Mutating a nanobody against a Pseudonocardiaceae helix-turn-helix protein

The target is a helix-turn-helix domain-containing protein from Pseudonocardiaceae: MTAAHPDVAALLAQVVQLLASHSHEPATVPQPREPTPASVMLTVEEAAERLRIGRTTAWNLVKSGELRSVSIGRLRRVPAAEVQSYADQLMRGN

The starting nanobody, numbered sequentially along its chain: QVQLQESGGGLVQAGGSLRLSCAASGNIDSFIVMGWYRQAPGKEREFVAAILEDGTTFYADSVKGRFTISRDNAKNTVYLQMNSLKPEDTAVYYCASGRQKYWGQGTQVTVSS

Predicted complex (target, then binder):
Amino acid sequence: MTAAHPDVAALLAQVVQLLASHSHEPATVPQPREPTPASVMLTVEEAAERLRIGRTTAWNLVKSGELRSVSIGRLRRVPAAEVQSYADQLMRGN
Amino acid sequence: QVQLQESGGGLVQAGGSLRLSCAASGNIDSFIVMGWYRQAPGKEREFVAAILEDGTTFYADSVKGRFTISRDNAKNTVYLQMNSLKPEDTAVYYCASGRQKYWGQGTQVTVSS
């Protein structure tokens, strides 16, 4: 496994901080705090919010398969781990 | 299929500016996210900046405040405005899309001290 480039590590930290700060904004945040374990299933809208992208853009990523998701009945869900994997790969440089 | 064509590279003095372009053609579903990556001699390719179709941007810490990524969705073209260039920015710059499935040929940027 290639060692993480400093820019990649900083960007991964920003993604983690973004997810945590979205969940930890005090008093003025309308939603309850939520942990980000690998087993958490997000709505497409929640995934969009964690990536700080528009809802339509997140749906387009789901439709293209670039953001992996599952169907649970009529509902579309994105694993929280997939959000992290998408961000990690975007920043990896391959 | 998908084609990416970079342009705008060249030789510039430190402190100078360059604007890179990446023209994309083909399946529009592959252009939801587009990004710039760079590879300096003897180093691994690294992330520089990315932009999504809705205009959302991400930058590597090393370029924040100096580089600006933008896109023209009507032309499927992405730009990288590089200001305050440093010798450390010397690299081949690559455009990529489709979760890094598609890559351009690269354009050389050389920043002389």

All structures and binding outcomes here are computed predictions, not measurements.

1. The binder's Asp29, in CDR1, only grazes the target's Ser64 and Glu66. What does serine in place of Asp29 do? Prediction: The calculation has no real preference, and the starting design remains the current lead. Serine makes the same faint contacts, which suggests that the charge here matters little.

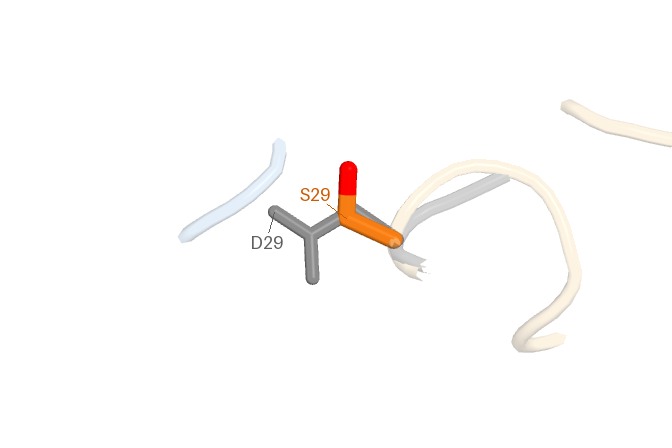
Serine in place of Asp29, with no target residue near enough to draw; close-ups show old side chains in gray, new ones in orange and target residues in blue. The close-ups each come from a single predicted structure, whose polar contacts are dashed; the text goes by what most predictions agree on, which may be fewer bonds.

2. Val33, also in CDR1, lightly brushes the target's Glu66, Tyr86 and Leu90. How does aspartate in place of Val33 fare? Prediction: It is favored by the calculation and becomes the current lead. Asp33 hydrogen-bonds to Tyr86 and rests against Leu90, while the binder's Gln100 gains a hydrogen bond to the target's Arg92 backbone. These gains apparently outweigh having a negative charge near Glu66.

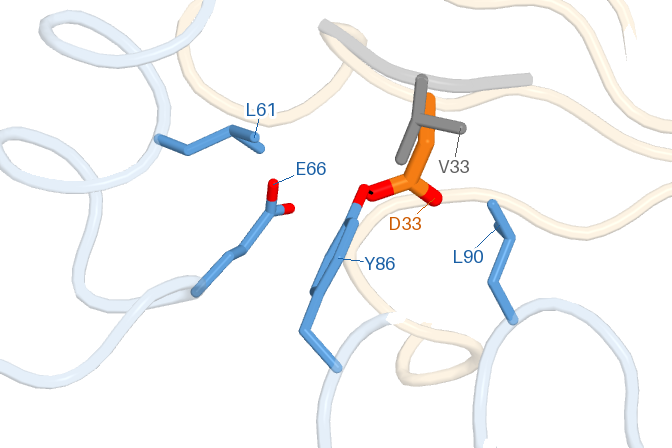
Aspartate in place of Val33, with the target's Leu61, Glu66, Tyr86 and Leu90.

3. In CDR3, Arg99 forms a salt bridge with the target's Glu82, hydrogen-bonds to Ser85, Gln89 and the Glu66 backbone, and lies against Tyr86. What about lysine in place of Arg99? Prediction: The calculation strongly disfavors it and finds no reliable binding arrangement. Lysine keeps the charge, but probably cannot reach as many partners as arginine's broad, flat guanidinium group.

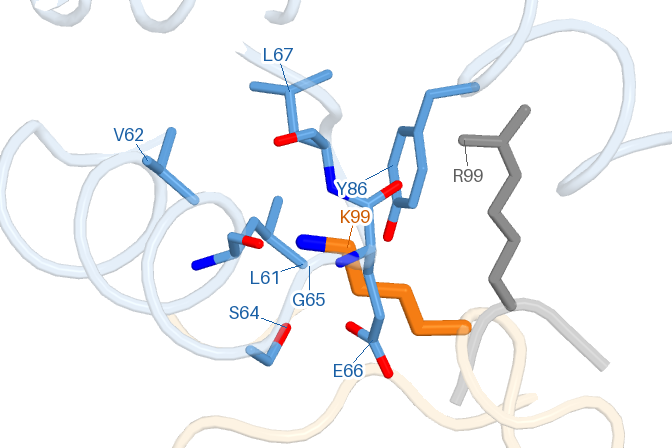
Lysine in place of Arg99, with target residues including Gly65, Glu66 and Tyr86.

4. The binder's Asp29 and Ser30 skim the target's Ser64 and Glu66 respectively, and its Thr56, in CDR2, rests on the target's Ile53. What follows from leucine in place of Asp29, asparagine in place of Ser30 and arginine in place of Thr56? Prediction: The trio is heavily disfavored, leaving the complex uncertain. A long, charged arginine may suit the nonpolar Ile53 poorly, but no one mutation can be blamed.

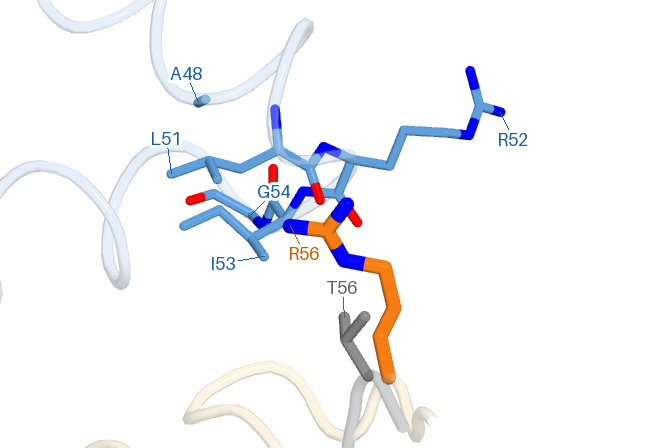
Arginine in place of the binder's Thr56, with the target's Leu51, Arg52, Ile53 and Gly54.

5. Asp54, in CDR2, hydrogen-bonds to the target's Gly54 backbone and to Thr57, against which it also sits. What happens with tyrosine in place of Asp54? Prediction: This variant is strongly disfavored, and its placement on the target is unresolved. An aromatic ring likely cannot reproduce the short-range hydrogen bonds of a compact carboxylate.

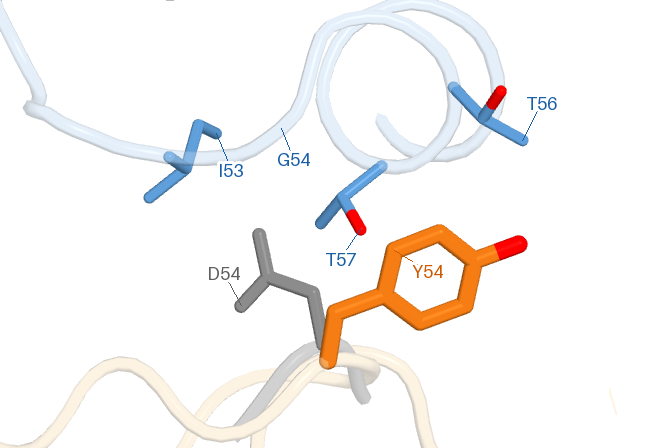
Tyrosine in place of the binder's Asp54, with the target's Ile53, Gly54, Thr56 and Thr57.

6. Given those same bonds to the target's Gly54 and Thr57, how does alanine in place of Asp54 compare with the current lead? Prediction: The calculation disfavors it by a wide margin, again without a dependable pose. Since a small side chain fares poorly too, the missing hydrogen bonds are a likelier explanation than crowding.

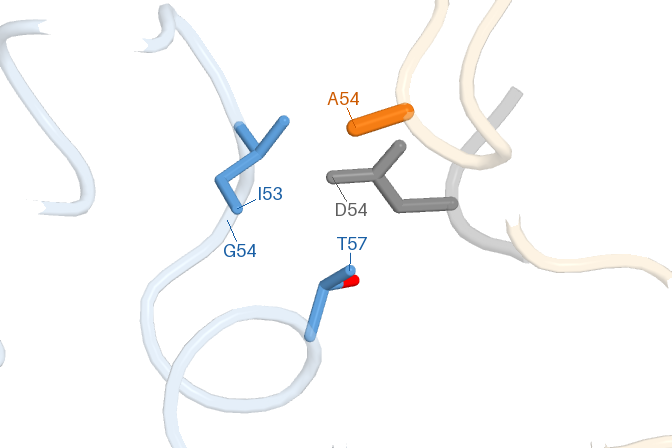
Alanine in place of the binder's Asp54, with the target's Ile53, Gly54 and Thr57.

7. Ser30, in CDR1, hardly reaches the target's Glu66. What does arginine in place of Ser30 change? Prediction: The calculation favors this variant, which takes over as the current lead. Arg30 lies against the target's Asn60. The binder's framework residue Phe47 also gains contact with the target's Arg92, while its Glu53 loses a hydrogen bond to the target's Thr57. Longer reach may help, though no new salt bridge appears.

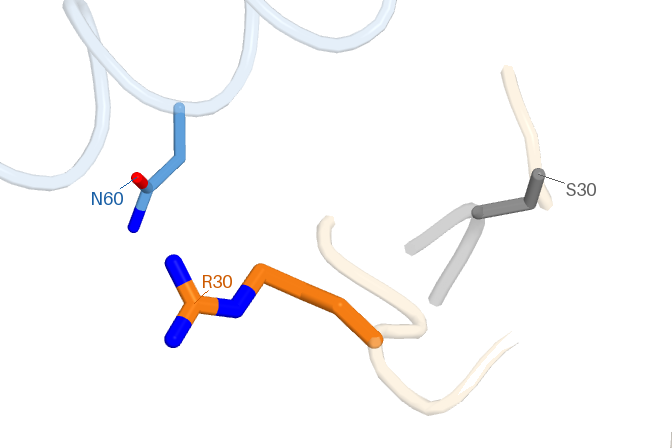
Arginine in place of Ser30, with the target's Asn60.

8. Leu52, in CDR2, nestles against the target's Ile53 and Thr57. What is the effect of phenylalanine in place of Leu52? Prediction: It is sharply disfavored. The ring keeps both contacts and adds the target's Tyr86 and Leu90, but the binder's Asp33, Phe47 and Thr56 lose their packing on Leu90, Arg92 and Ile53 respectively. The ring may be competing with Asp33 for the same patch.

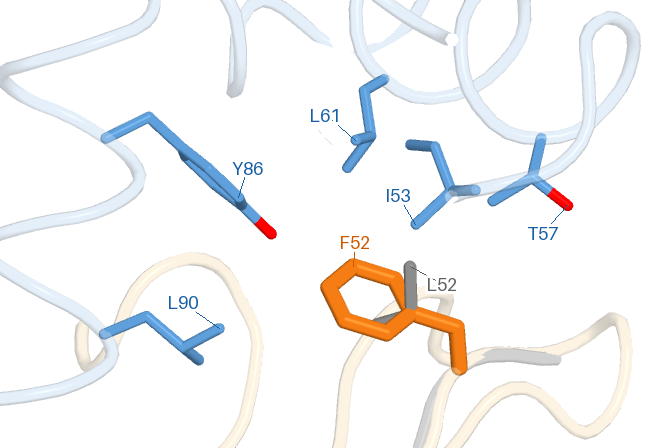
Phenylalanine in place of Leu52, with the target's Ile53, Thr57, Leu61, Tyr86 and Leu90.

9. The binder's Glu53, in CDR2, touches the target's Thr57 and hydrogen-bonds to Asn60, while Gly98, in CDR3, bonds through its backbone to the target's Glu66. What comes of glutamine in place of Glu53 and phenylalanine in place of Gly98? Prediction: The pair is strongly disfavored, and no trustworthy complex emerges. A bulky ring could disturb the loop beside the binder's Arg99, although the lost charge at position 53 may also count.

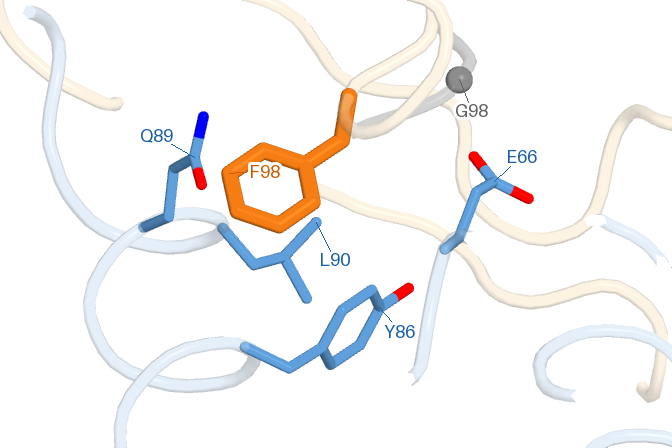
Phenylalanine in place of Gly98, with the target's Glu66, Tyr86, Gln89 and Leu90.

10. Considering that backbone bond to the target's Glu66, what would proline in place of Gly98 do alone? Prediction: The calculation weighs heavily against it and cannot place the binder with confidence. Proline restricts the backbone and has no amide hydrogen to donate, so the loop may depend on glycine's small size and flexibility.

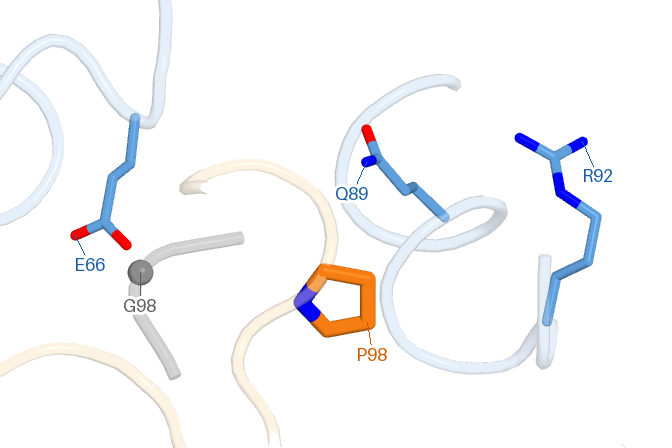
Proline in place of Gly98, with the target's Glu66, Gln89 and Arg92.

11. In the current lead, Asp33 touches the target's Leu90 and sits near the like charge of Glu66, while Leu52 contacts the target's Ile53 and Thr57. What about valine in place of Asp33 together with phenylalanine in place of Leu52? Prediction: The combination is favored and becomes the current lead. Phe52 again extends to Tyr86 and Leu90, which Val33 only brushes. The binder's Phe47 and Phe58 lose contact with the target's Arg92 and Leu90 respectively. This variant differs from variant 8 only at position 33, so the ring's value depends on that neighbor. Plausibly, it sits better beside a nonpolar valine than beside a carboxylate that needs water or polar partners.

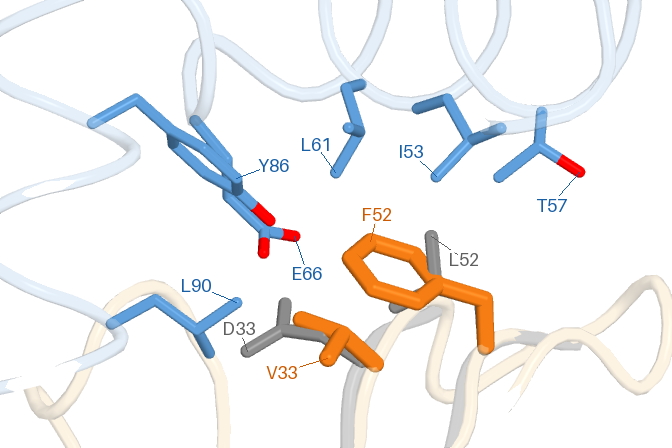
Phenylalanine in place of Leu52 and valine in place of Asp33, with the target's Ile53, Thr57, Glu66, Tyr86 and Leu90.

12. The binder's Ile32, in CDR1, rests on the target's Asn60 and Leu61. Its Asp54 bonds to the target's Gly54 and Thr57, and its Thr56 now just grazes the target's Arg52 and Ile53. How do serine in place of Ile32, glutamate in place of Asp54 and phenylalanine in place of Thr56 fare? Prediction: They are strongly disfavored, with no credible docking. Serine offers less nonpolar surface and glutamate may overshoot aspartate's partners, but the three effects cannot be separated.

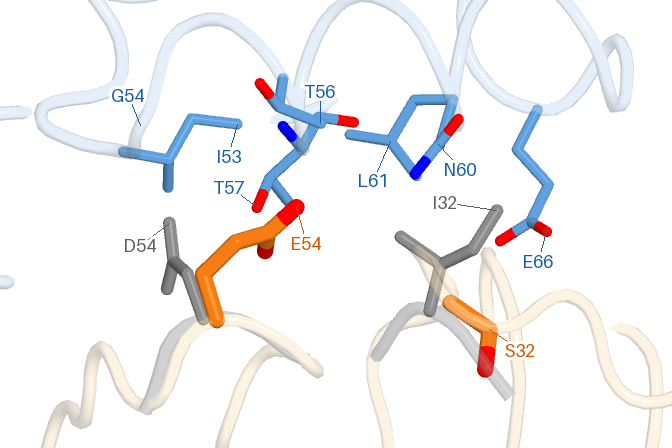
Serine in place of Ile32 and glutamate in place of Asp54, with the target's Gly54, Thr57, Asn60 and Leu61.

13. Asp54 still bonds to the target's Gly54 and Thr57, and Arg99 to its Glu66, Glu82, Ser85 and Gln89. What results from serine in place of Asp54 and leucine in place of Arg99? Prediction: The calculation strongly disfavors the variant and leaves its pose in doubt. Leucine's side chain forms neither salt bridges nor hydrogen bonds, and serine is shorter than aspartate and uncharged, so either mutation could be responsible.

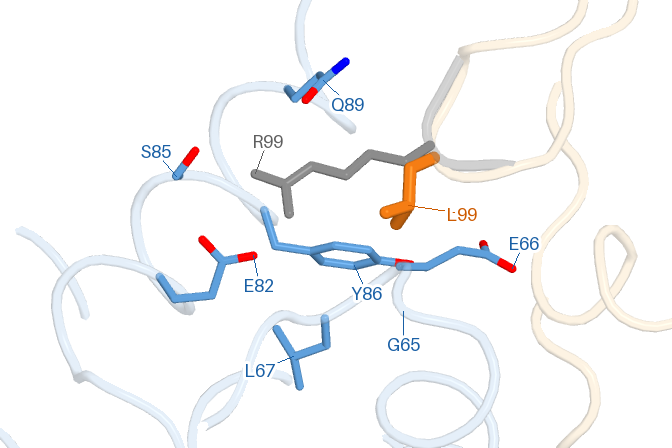
Leucine in place of Arg99, with the target's Glu66, Glu82, Ser85, Tyr86 and Gln89.

14. The binder's Glu53 leans on the target's Thr57 and hydrogen-bonds to Asn60. What does aspartate in place of Glu53 do? Prediction: It is neither favored nor disfavored to any real degree, so the current lead keeps glutamate. Asp53 preserves both contacts and adds a hydrogen bond to Thr57. Either length of acidic side chain seems to serve.

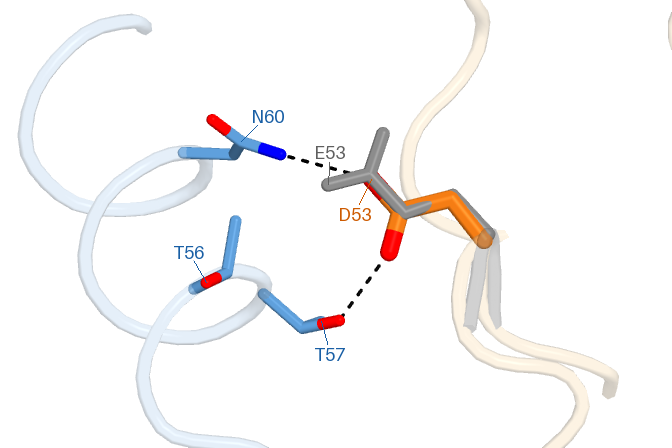
Aspartate in place of Glu53, with the target's Thr56, Thr57 and Asn60.

15. Arg30 now only skims the target's Asn60, Glu53 bonds to that residue, and Phe58, in CDR2, lies against the target's Asp7. What happens with serine in place of Arg30, isoleucine in place of Glu53 and asparagine in place of Phe58? Prediction: This set is heavily disfavored. The binder's Ile53 touches the target's Thr57 but cannot bond to Asn60, and Ser30 and Asn58 scarcely reach the target's Glu66 and Met91 respectively. Losing a hydrogen bond and an aromatic surface may both contribute.

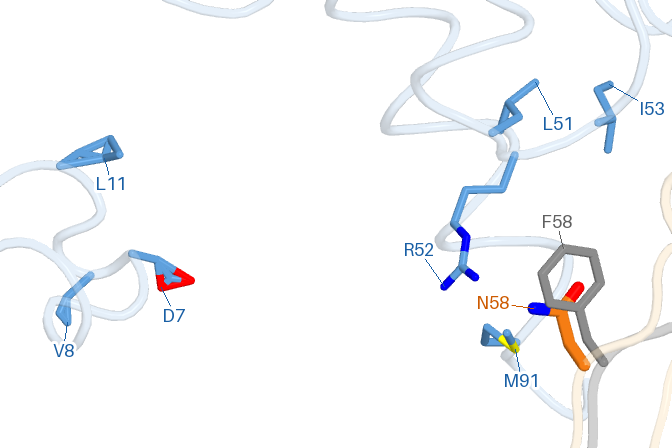
Asparagine in place of Phe58, with target residues including Asp7, Leu51 and Met91.

16. Arg30 and Phe58 have the same contacts with the target's Asn60 and Asp7, while Tyr59, in CDR2, has no lasting contact. How do lysine in place of Arg30, tyrosine in place of Phe58 and histidine in place of Tyr59 compare? Prediction: Favored by the calculation, all three enter the current lead. Tyr58 hydrogen-bonds to the target's Leu51 backbone and packs against Met91. Lys30 merely brushes the target's Ser64 and Glu66, and His59 makes no persistent contact. The added hydroxyl is a plausible source of the gain, but no variant tests it alone.

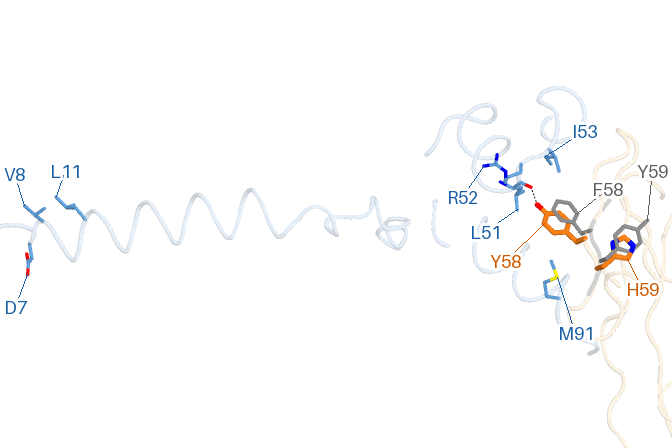
Tyrosine in place of Phe58 and histidine in place of Tyr59, with target residues including Asp7, Leu51 and Met91.

17. The binder's Phe52 now touches the target's Ile53, Thr57, Leu61, Tyr86 and Leu90. What about tryptophan in place of Phe52? Prediction: It is strongly disfavored, and the binder shifts position. Trp52 instead lies against the target's Gly65 and Arg68, bonding to the Gly65 backbone. The binder's Ala50 leaves the target's Leu90, and its Tyr58 and Gln100 lose their bonds to the target's Leu51 and Gln89. The double ring is probably too large for the original site.

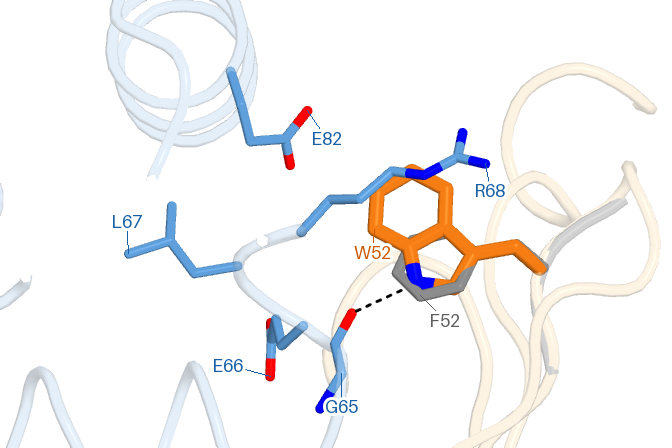
Tryptophan in place of Phe52, with the target's Gly65, Glu66, Leu67, Arg68 and Glu82.

18. Phe52 occupies that largely nonpolar site, and Asp54 bonds to the target's Gly54 and Thr57. What follows from tyrosine in place of Phe52 and asparagine in place of Asp54? Prediction: The calculation disfavors the pair by a large margin and settles on no convincing complex. Burying a hydroxyl could be costly, as could exchanging a charged hydrogen-bond acceptor for a neutral amide; their shares are unknown.

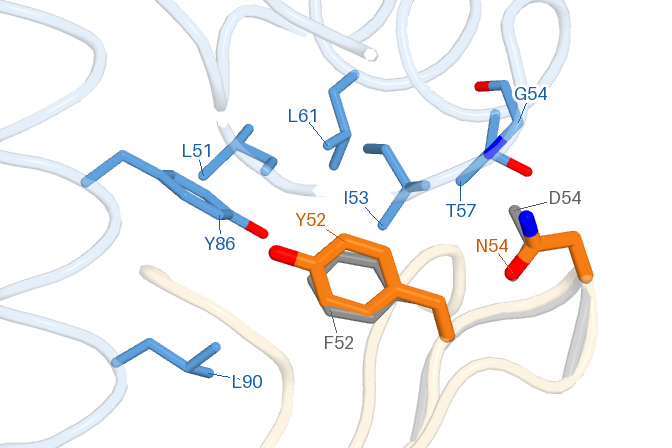
Tyrosine in place of Phe52 and asparagine in place of Asp54, with the target's Ile53, Gly54, Thr57, Leu61, Tyr86 and Leu90.

The best design overall is variant 16, which carries Lys30, Phe52, Tyr58 and His59, with position 33 back to valine. The calculation strongly favors it over the starting design and is confident of its interface.

Its sequence: QVQLQESGGGLVQAGGSLRLSCAASGNIDKFIVMGWYRQAPGKEREFVAAIFEDGTTYHADSVKGRFTISRDNAKNTVYLQMNSLKPEDTAVYYCASGRQKYWGQGTQVTVSS

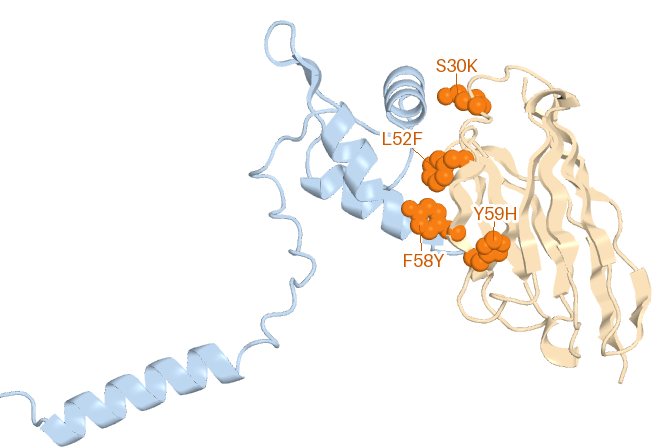
The final complex, with the target in pale blue, the binder in pale orange and side chains that differ from the start as orange spheres.

What does this target want from a binder? The predictions favor two polar anchors: Asp54 against the target's Gly54 and Thr57, and Arg99 among its Glu66, Glu82, Ser85 and Gln89, with glycine retained at binder position 98. They also favor Phe52, paired with Val33, on the patch formed by the target's Ile53, Thr57, Leu61, Tyr86 and Leu90. Either acidic residue at binder position 53 can bond to the target's Asn60, and Tyr58 appears well suited to its Leu51 backbone and Met91. The binder's Ile32, Tyr37, Arg45, Phe47, Ala50, Thr56 and Gln100 add supporting contacts, none tested individually, while positions 29 and 30 are peripheral. The predictions argue against replacing either anchor, even with lysine at 99, and against proline at 98, tryptophan at 52, or Asp33 alongside Phe52.